# Mutating a minibinder against a DUF2470 domain-containing protein

The target is a DUF2470 domain-containing protein from Streptosporangiales.

Target sequence: MLPLPERIRTLAATAPVARLFLDGAPCPARGGVDGHGRPVLLVHPGEELHGLRGDAVVSAHLTVTRRLGAEDHPRGIIEVQGWAEPVPEPEARDAAVAVAAYDADEALFEALERHGHPDAPRLLRVDVGQVVYLTGQESGVLDADEYLDAAPDPLAETAERVLAHVNEAHREQLAAGVSRQLGEEAREVWLWELDRLGVTVRVDGGLVRFAWPSPAHSHACLETALRTLVCGC

Starting binder: RRRLREERREAARRFRDILKEAFPEYRELREEMIIGGIDEEFYELIDEAFRFVDEYWEDLAKEWREEEEEEEEE

Here is the predicted structure of the unmutated complex.
């Protein structure tokens, strides 16, 4: 299992802002987290946060999912609590990368091209106060320093691609390998999570974790570790 | 700024206590994340689970921001 702060940063880095609360009330926003773990929000003209002049107390819900066939399943909620503030113009292009991972459309380009225009969409960023997390495996709170001082698993983006490929193309081999590891037949098997320290598989509605013998350090290491687990070779 | 960080850590510990108290109530929510879907029922459970934490955050965050602004003006 990844150290808890690294794990939470990893989950946050792989999830969009699904819901946003301003003063306890839901309000429209979309976005993702930047390279430092801070949510970046795109807001449209007419939405409540568009008129923000200073900062606002917000809670951003990052909904972490796993696609299993045709359906998305929740892996957890990462709630970043803090203060939404306008993104300064010199930082806007970098902040927009966080949004573009989930919502690369004309509104995002307009927010950059017409930065500061009262009728253009705006970028806001959440100054982190604390992070609340609830997953199938853990729940708790990280203060801002615990969360911000950590970094996501360096392999997170690679792991997501490898996991998606195995779930799409190699599920029979996965099921056979997991059945051997468990010593019993496992019928519905999916990769759930994949990281530098191991793999979590979903087996007939439960989760099982297999640790690597040593940490993976690259895409190739991760593939080899996973292949060894699944194929026994 | 050290005092504000200590107050943030204390607030985080209080939120951890609230979440720990509510965790047995939301054991079903953890199981739902493994086998369930993302639909209106899921979000209703999430809203219920986080209501206590969100209510405390709003007041605390405003107090922290006001204290920080007063210290910067000094």
């Amino acid at each position: 299992m990844l150290p808890l702060p690294e794990r939470i940063r990893t989950l946050a880095a792989t999830a969009p802002v699904a819901r946003l609360f301003l003063d306890g009330a839901p309000c429209p926003a979309r976005g993702g987290v930047d390279g430092h773990g801070r949510p970046v929000l795109l807001v449209h003209p007419g939405e409540e946060l568009h008129g923000l002049r200073g900062d606002a107390v917000v809670s951003a819900h990052l909904t972490v999912t796993r696609r299993l066939g045709a359906e998305d399943h929740p892996r957890g909620i990462i709630e970043v609590q803090g203060w939404a503030e306008p993104v300064p113009e010199p930082e806007a292009r970098d902040a927009a990368v966080a949004v573009a991972a989930y919502d690369a459309d004309e509104a995002l380009f307009e927010a950059l091209e017409r930065h500061g225009h009262p009728d253009a969409p705006r970028l806001l960023r959440v100054d982190v106060g604390q992070v609340v997390y609830l997953t199938g495996q853990e729940s708790g709170v990280l203060d801002a320093d615990e969360y911000l001082d950590a970094a996501p698993d360096p392999l997170a983006e690679t792991a997501e691609r490898v996991l998606a490929h195995v779930n799409e193309a190699h599920r029979e081999q996965l099921a056979a390998g997991v059945s051997r590891q468990l010593g019993e037949e496992a019928r519905e098997v999916w990769l759930w999570e994949l990281d530098r320290l191991g793999v979590t598989v979903r087996v007939d509605g439960g989760l099982v974790r297999f640790a690597w013998p040593s940490p993976a350090h690259s895409h190739a290491c991760l593939e080899t570790a996973l292949r060894t687990l699944v194929c026994g070779c | 700024r050290r005092r504000l960080r200590e107050e943030r850590r204390e607030a985080a510990r209080r939120f951890r206590d609230i979440l720990k108290e509510a965790f047995p109530e939301y054991r079903e929510l953890r199981e739902e994340m493994i086998i369930g879907g993302i639909d209106e029922e899921f979000y209703e459970l999430i809203d219920e689970a986080f209501r206590f934490v969100d209510e405390y955050w709003e007041d605390l965050a405003k107090e922290w921001r006001e204290e920080e602004e007063e210290e910067e003006e000094e």

All structures and outcomes here come from computation rather than measurement.

## Round 1: Y26->L, V53->A, D54->R

Carrying these mutations, the binder is predicted to attach far more firmly, and it becomes the baseline. On its third helix, D54 sits near the target's E79, a like charge. Arginine forms a salt bridge there instead and rests against target F21 and S59. The smaller A53 makes a backbone hydrogen bond to target Q81, and L26 reaches target L134. Relieving the repulsion plausibly helps, though its share cannot be separated.

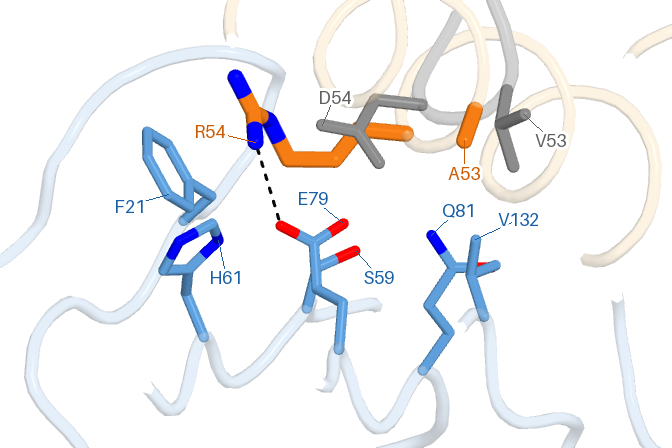
D54->R and V53->A, with old side chains gray, new ones orange, and target residues including F21, E79 and Q81 blue. Each close-up shows one of several predicted models, with close polar atoms joined by dashes; the text counts only contacts that most of the models share.

## Round 2: R3->E, F15->K, W57->F

These mutations make predicted binding much weaker. F15 lies against the target's hydrophobic V132 and V141, whereas charged lysine finds no lasting partner. F57 keeps tryptophan's neighbors but lacks the ring NH for a hydrogen bond to the backbone of target V58. Position 3 has no steady contact either way.

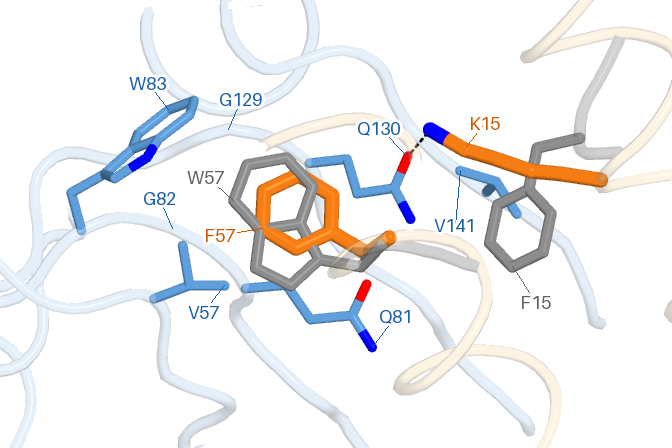
W57->F and F15->K with target V57, W83 and V141.

## Round 3: R8->E, E58->N

Binding-wise, this variant is predicted to be impaired. The shorter N58 still meets target D23 but loses glutamate's hydrogen bond to the backbone of target G24. R8 only grazes target D143, and E8 loses even that, perhaps repelled by the aspartate.

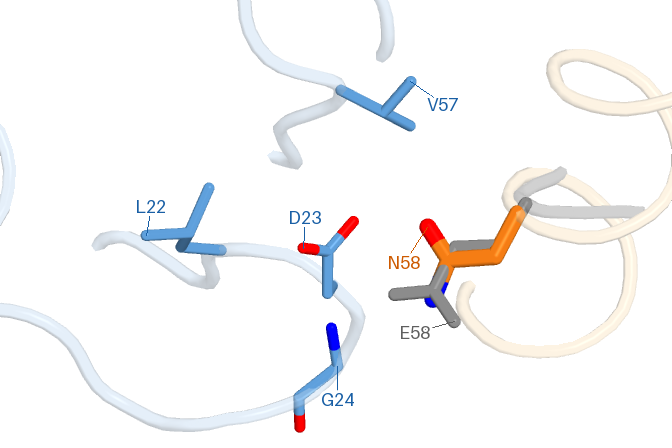
E58->N with target D23 and G24.

## Round 4: A12->N, W57->F

With this pair, the binder is expected to attach less firmly. N12 touches target D143 just as alanine does, while F57 again forfeits the hydrogen bond to target V58. That loss is the likelier cause, although neither mutation is tested alone.

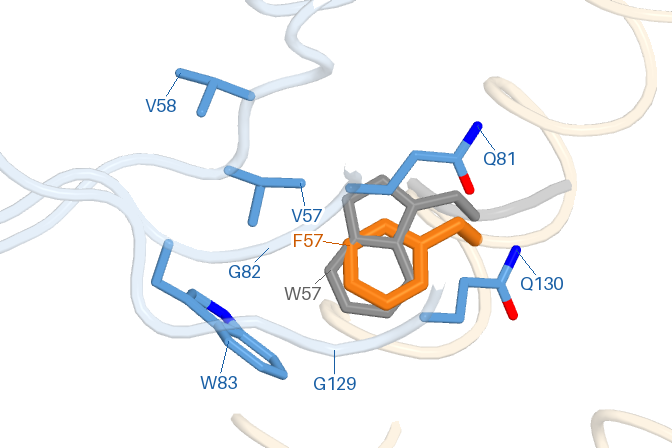
W57->F with target V58, Q81 and W83.

## Round 5: W57->Y

W57->Y makes modelled binding weaker. Tyrosine preserves much of the packing but loses contact with target W83 and the bond to target V58. Its hydroxyl can donate a hydrogen bond, but apparently not from where tryptophan's NH sits.

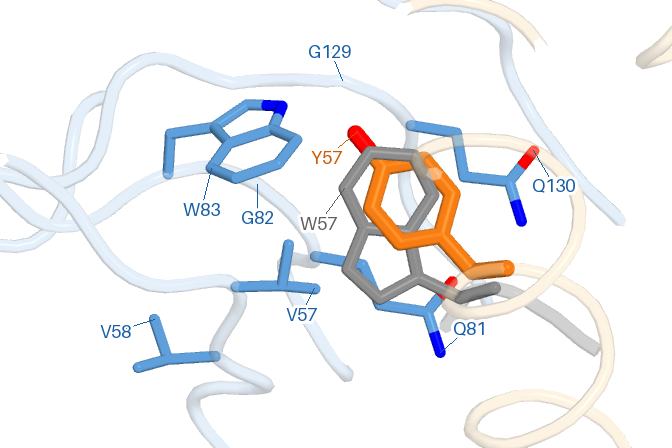
W57->Y with target V57, V58 and W83.

## Round 6: W57->N

In predicted binding, the W57->N variant is severely impaired. Tryptophan spreads across target V57, Q81, G82, W83, G129 and Q130, whereas asparagine reaches only Q81 and misses the bond to V58. The penalty exceeds tyrosine's, suggesting that aromatic surface matters in its own right.

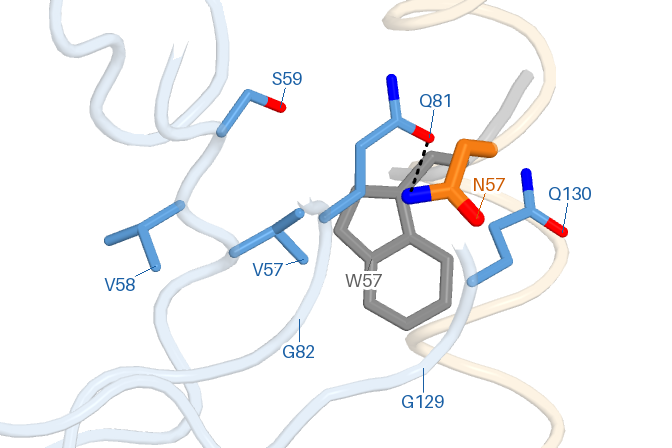
W57->N with target V57, V58 and Q81.

## Round 7: I38->L

Carrying I38->L, the binder is predicted to attach more firmly, and this becomes the baseline. Both versions of this loop residue merely brush target P74, and elsewhere salt bridges to target D149 and E146 disappear. The contacts do not explain the gain.

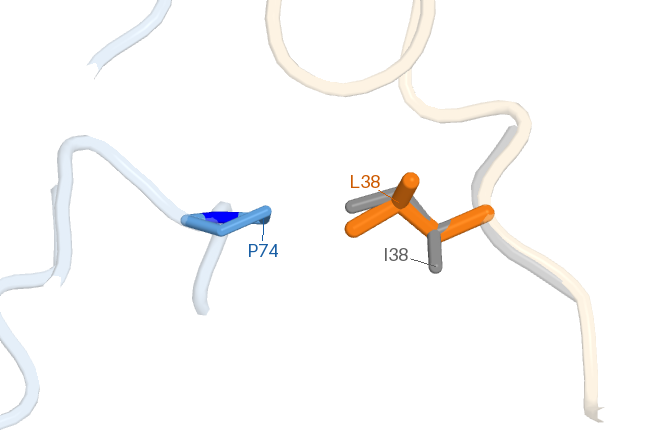
I38->L with target P74.

## Round 8: A12->V, D47->F, R54->F

Together these make computed binding weaker, although each adds packing. V12 extends to target Q130 and V141, and F47 trades a glancing contact with target R19 for F21 and P26. F54 spreads onto target L22, V57 and V58 but gives up the salt bridge to E79. Extra hydrophobic contact may be a poor substitute for that charge pair.

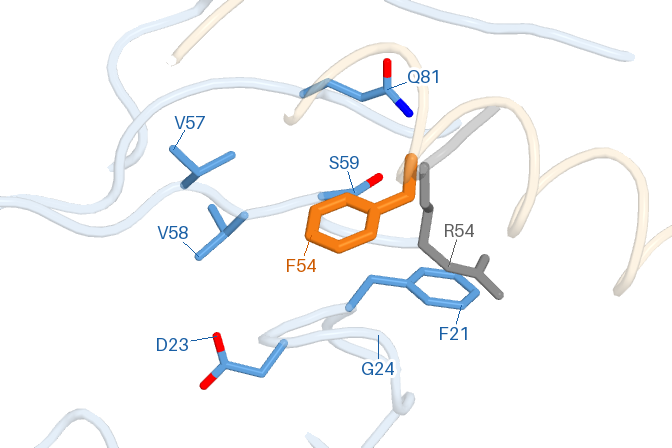
R54->F with target F21, V57 and S59.

## Round 9: A53->Q

For binding, the A53->Q variant is predicted to be greatly impaired. Glutamine still touches target V132, but the backbone hydrogen bond to target Q81 disappears, as do some contacts of the binder's first helix. The original valine also lacks that bond, so a small residue probably lets the third helix sit closer.

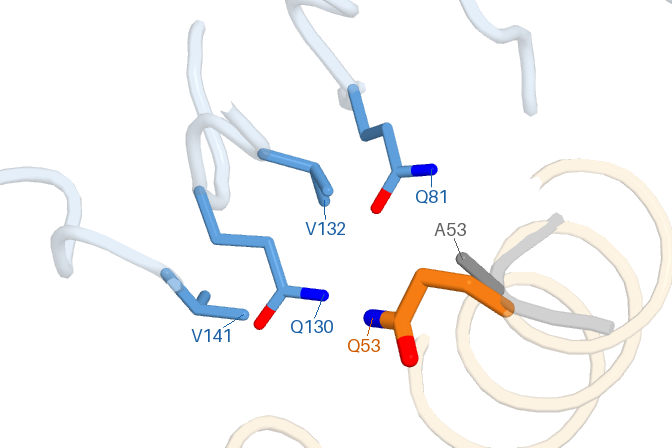
A53->Q with target Q81 and V132.

## Round 10: R9->K, I46->L, F50->L

With these mutations, the binder is expected to hold less firmly. K9 loses arginine's salt bridge to target D143, L46 no longer reaches target L134, and L50 lacks the phenyl ring's contacts with target H61 and V132. Each conserves charge or hydrophobicity, which suggests that shape and reach also count.

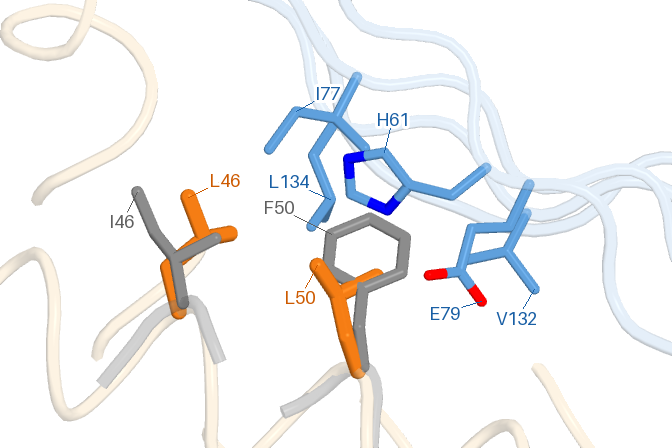
F50->L and I46->L with target H61, I77, V132 and L134.

## Round 11: F15->V, R16->F

This pair makes predicted binding much weaker. The shorter V15 retains target V141 but loses Q130 and V132. F16 lies along target S139, G140 and V141, yet cannot reproduce arginine's hydrogen bond to the V141 backbone. Either loss could loosen the binder's first helix from these strands.

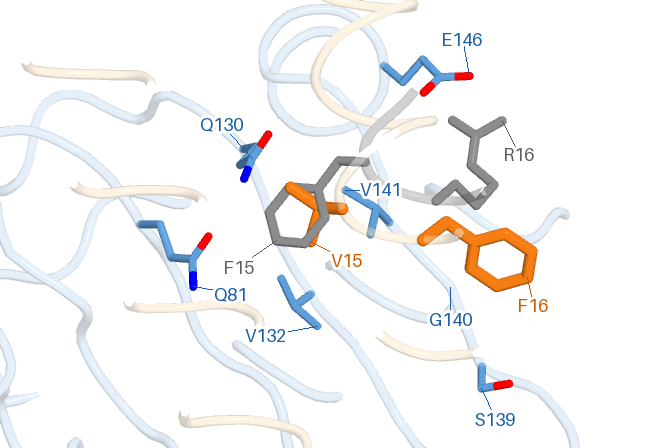
F15->V and R16->F with target Q130, V132 and V141.

## Round 12: W57->N

On the baseline containing L38, the W57->N variant is again severely impaired in modelled binding. Asparagine now touches only target Q130, abandoning tryptophan's broad packing and its bond to target V58. The gain from I38->L does not make tryptophan dispensable.

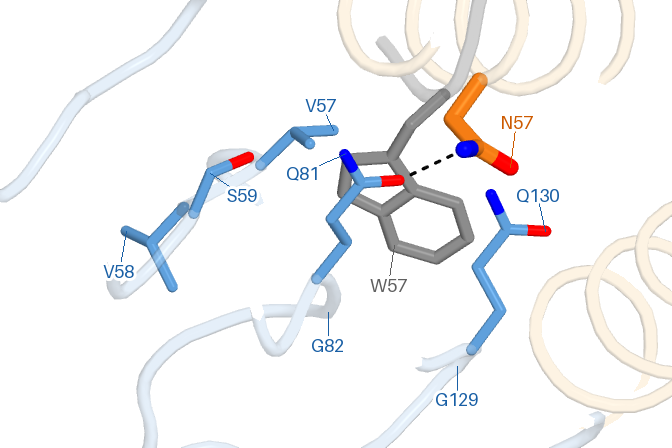
W57->N with target V58, Q81 and Q130.

## Round 13: R9->H, M33->L, E58->K

Carrying this set, the binder is predicted to attach less firmly. H9 replaces the salt bridge to target D143 with a hydrogen bond. Branched L33 gains target P74 but loses flexible methionine's contacts with G76 and I77. K58, despite neighboring the acidic target D23, forms no salt bridge and drops the bond to target G24. Any of these could contribute.

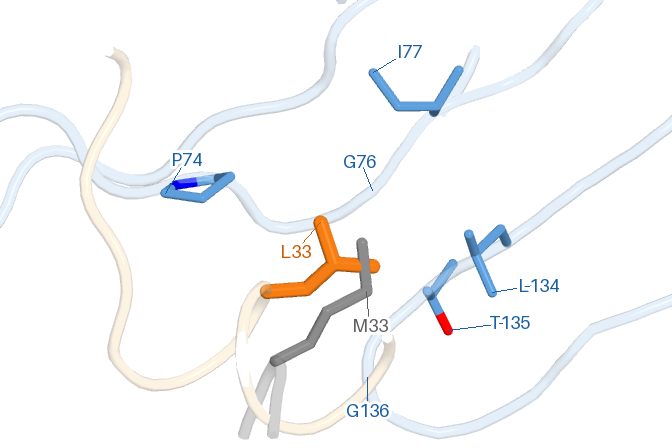
M33->L with target P74, G76, I77 and L134.

## Round 14: R1->L, F15->R, W57->F

These mutations make computed binding weaker. L1 surrenders arginine's salt bridges to target D55, E85 and D127. R15, like lysine earlier, fails to settle on the target valines that phenylalanine covers, and F57 lacks the bond to target V58. The penalty cannot be assigned to one position.

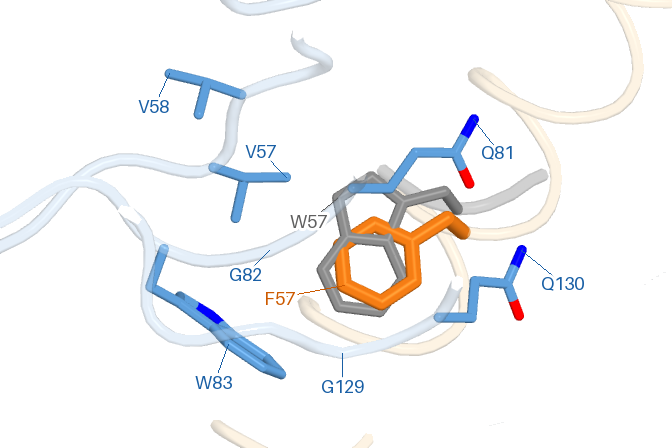
W57->F with target V57, V58 and W83.

## Round 15: R30->E, I34->V

Binding-wise, this variant is predicted to be improved, and it becomes the baseline. On the second helix, R30 lies along target L134, T135, G136 and E138. Glutamate keeps the E138 contact and hydrogen-bonds to both backbone and side chain of target S139, whose backbone also gains a bond from binder K20. V34 preserves isoleucine's contacts, including a backbone bond to target R202, so the new polar network is the likelier explanation.

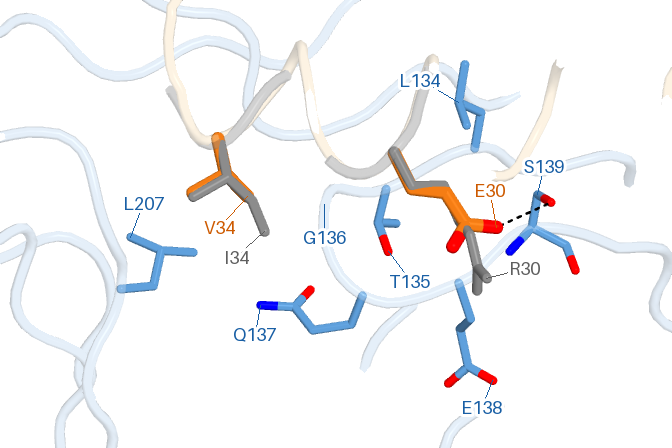
R30->E and I34->V with target G136, E138, S139 and L207.

## Round 16: M33->A, Y56->W, W57->F

With these mutations, the binder is expected to attach far less firmly. M33 nestles among target P74, R75, I77, L134, T135 and G136, whereas alanine only skims G136, and the adjacent binder V34 loses its bond to target R202. F57 again misses target V58, while position 56 has no stable contact in either form. The space vacated by methionine probably compounds the loss at 57.

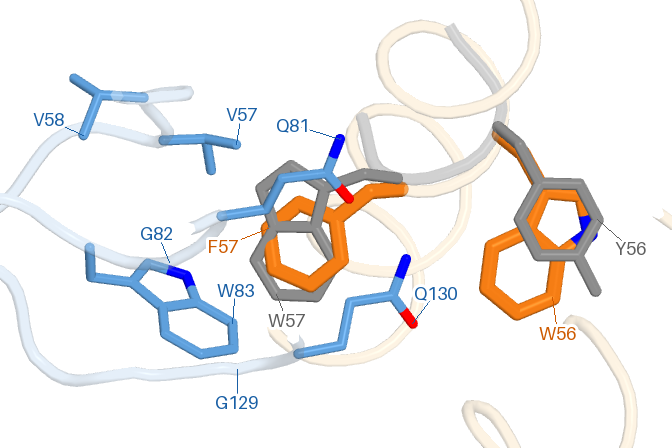
W57->F and Y56->W with target V58, Q81 and W83.

## The final design

The best design is the baseline from round 15, predicted to bind far better than the start. It carries Y26->L, R30->E, I34->V, I38->L, V53->A and D54->R, and its interface is modelled with confidence.

Final binder: RRRLREERREAARRFRDILKEAFPELRELEEEMVIGGLDEEFYELIDEAFRFAREYWEDLAKEWREEEEEEEEE

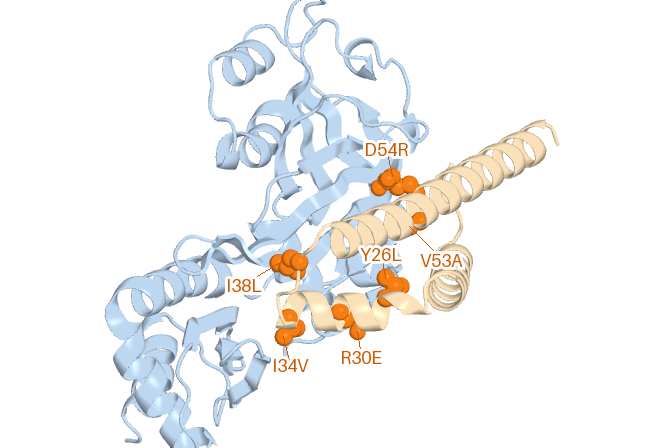
The final complex, with the target pale blue, the binder pale orange and side chains that differ from the start as orange spheres.

## What this target wants

The predictions favor large hydrophobic side chains laid across the target's strands. The clearest case is binder W57, which combines a broad ring with a hydrogen bond to the target backbone, accompanied by a small alanine one turn away at 53. Combined mutations also point to binder F15, M33, I46 and F50. Leucine is preferred to isoleucine at 38, for reasons that remain unclear.

Around this core, the favored designs pair binder R54 with target E79, binder E30 with target S139, and binder E58 with the backbone of target G24, and they keep the binder's N-terminal arginines near target acids. These preferences all rest on combined mutations. The predictions argue against replacing W57, enlarging A53, putting a charge at 15, trimming the hydrophobic anchors, or setting an acid opposite target E79.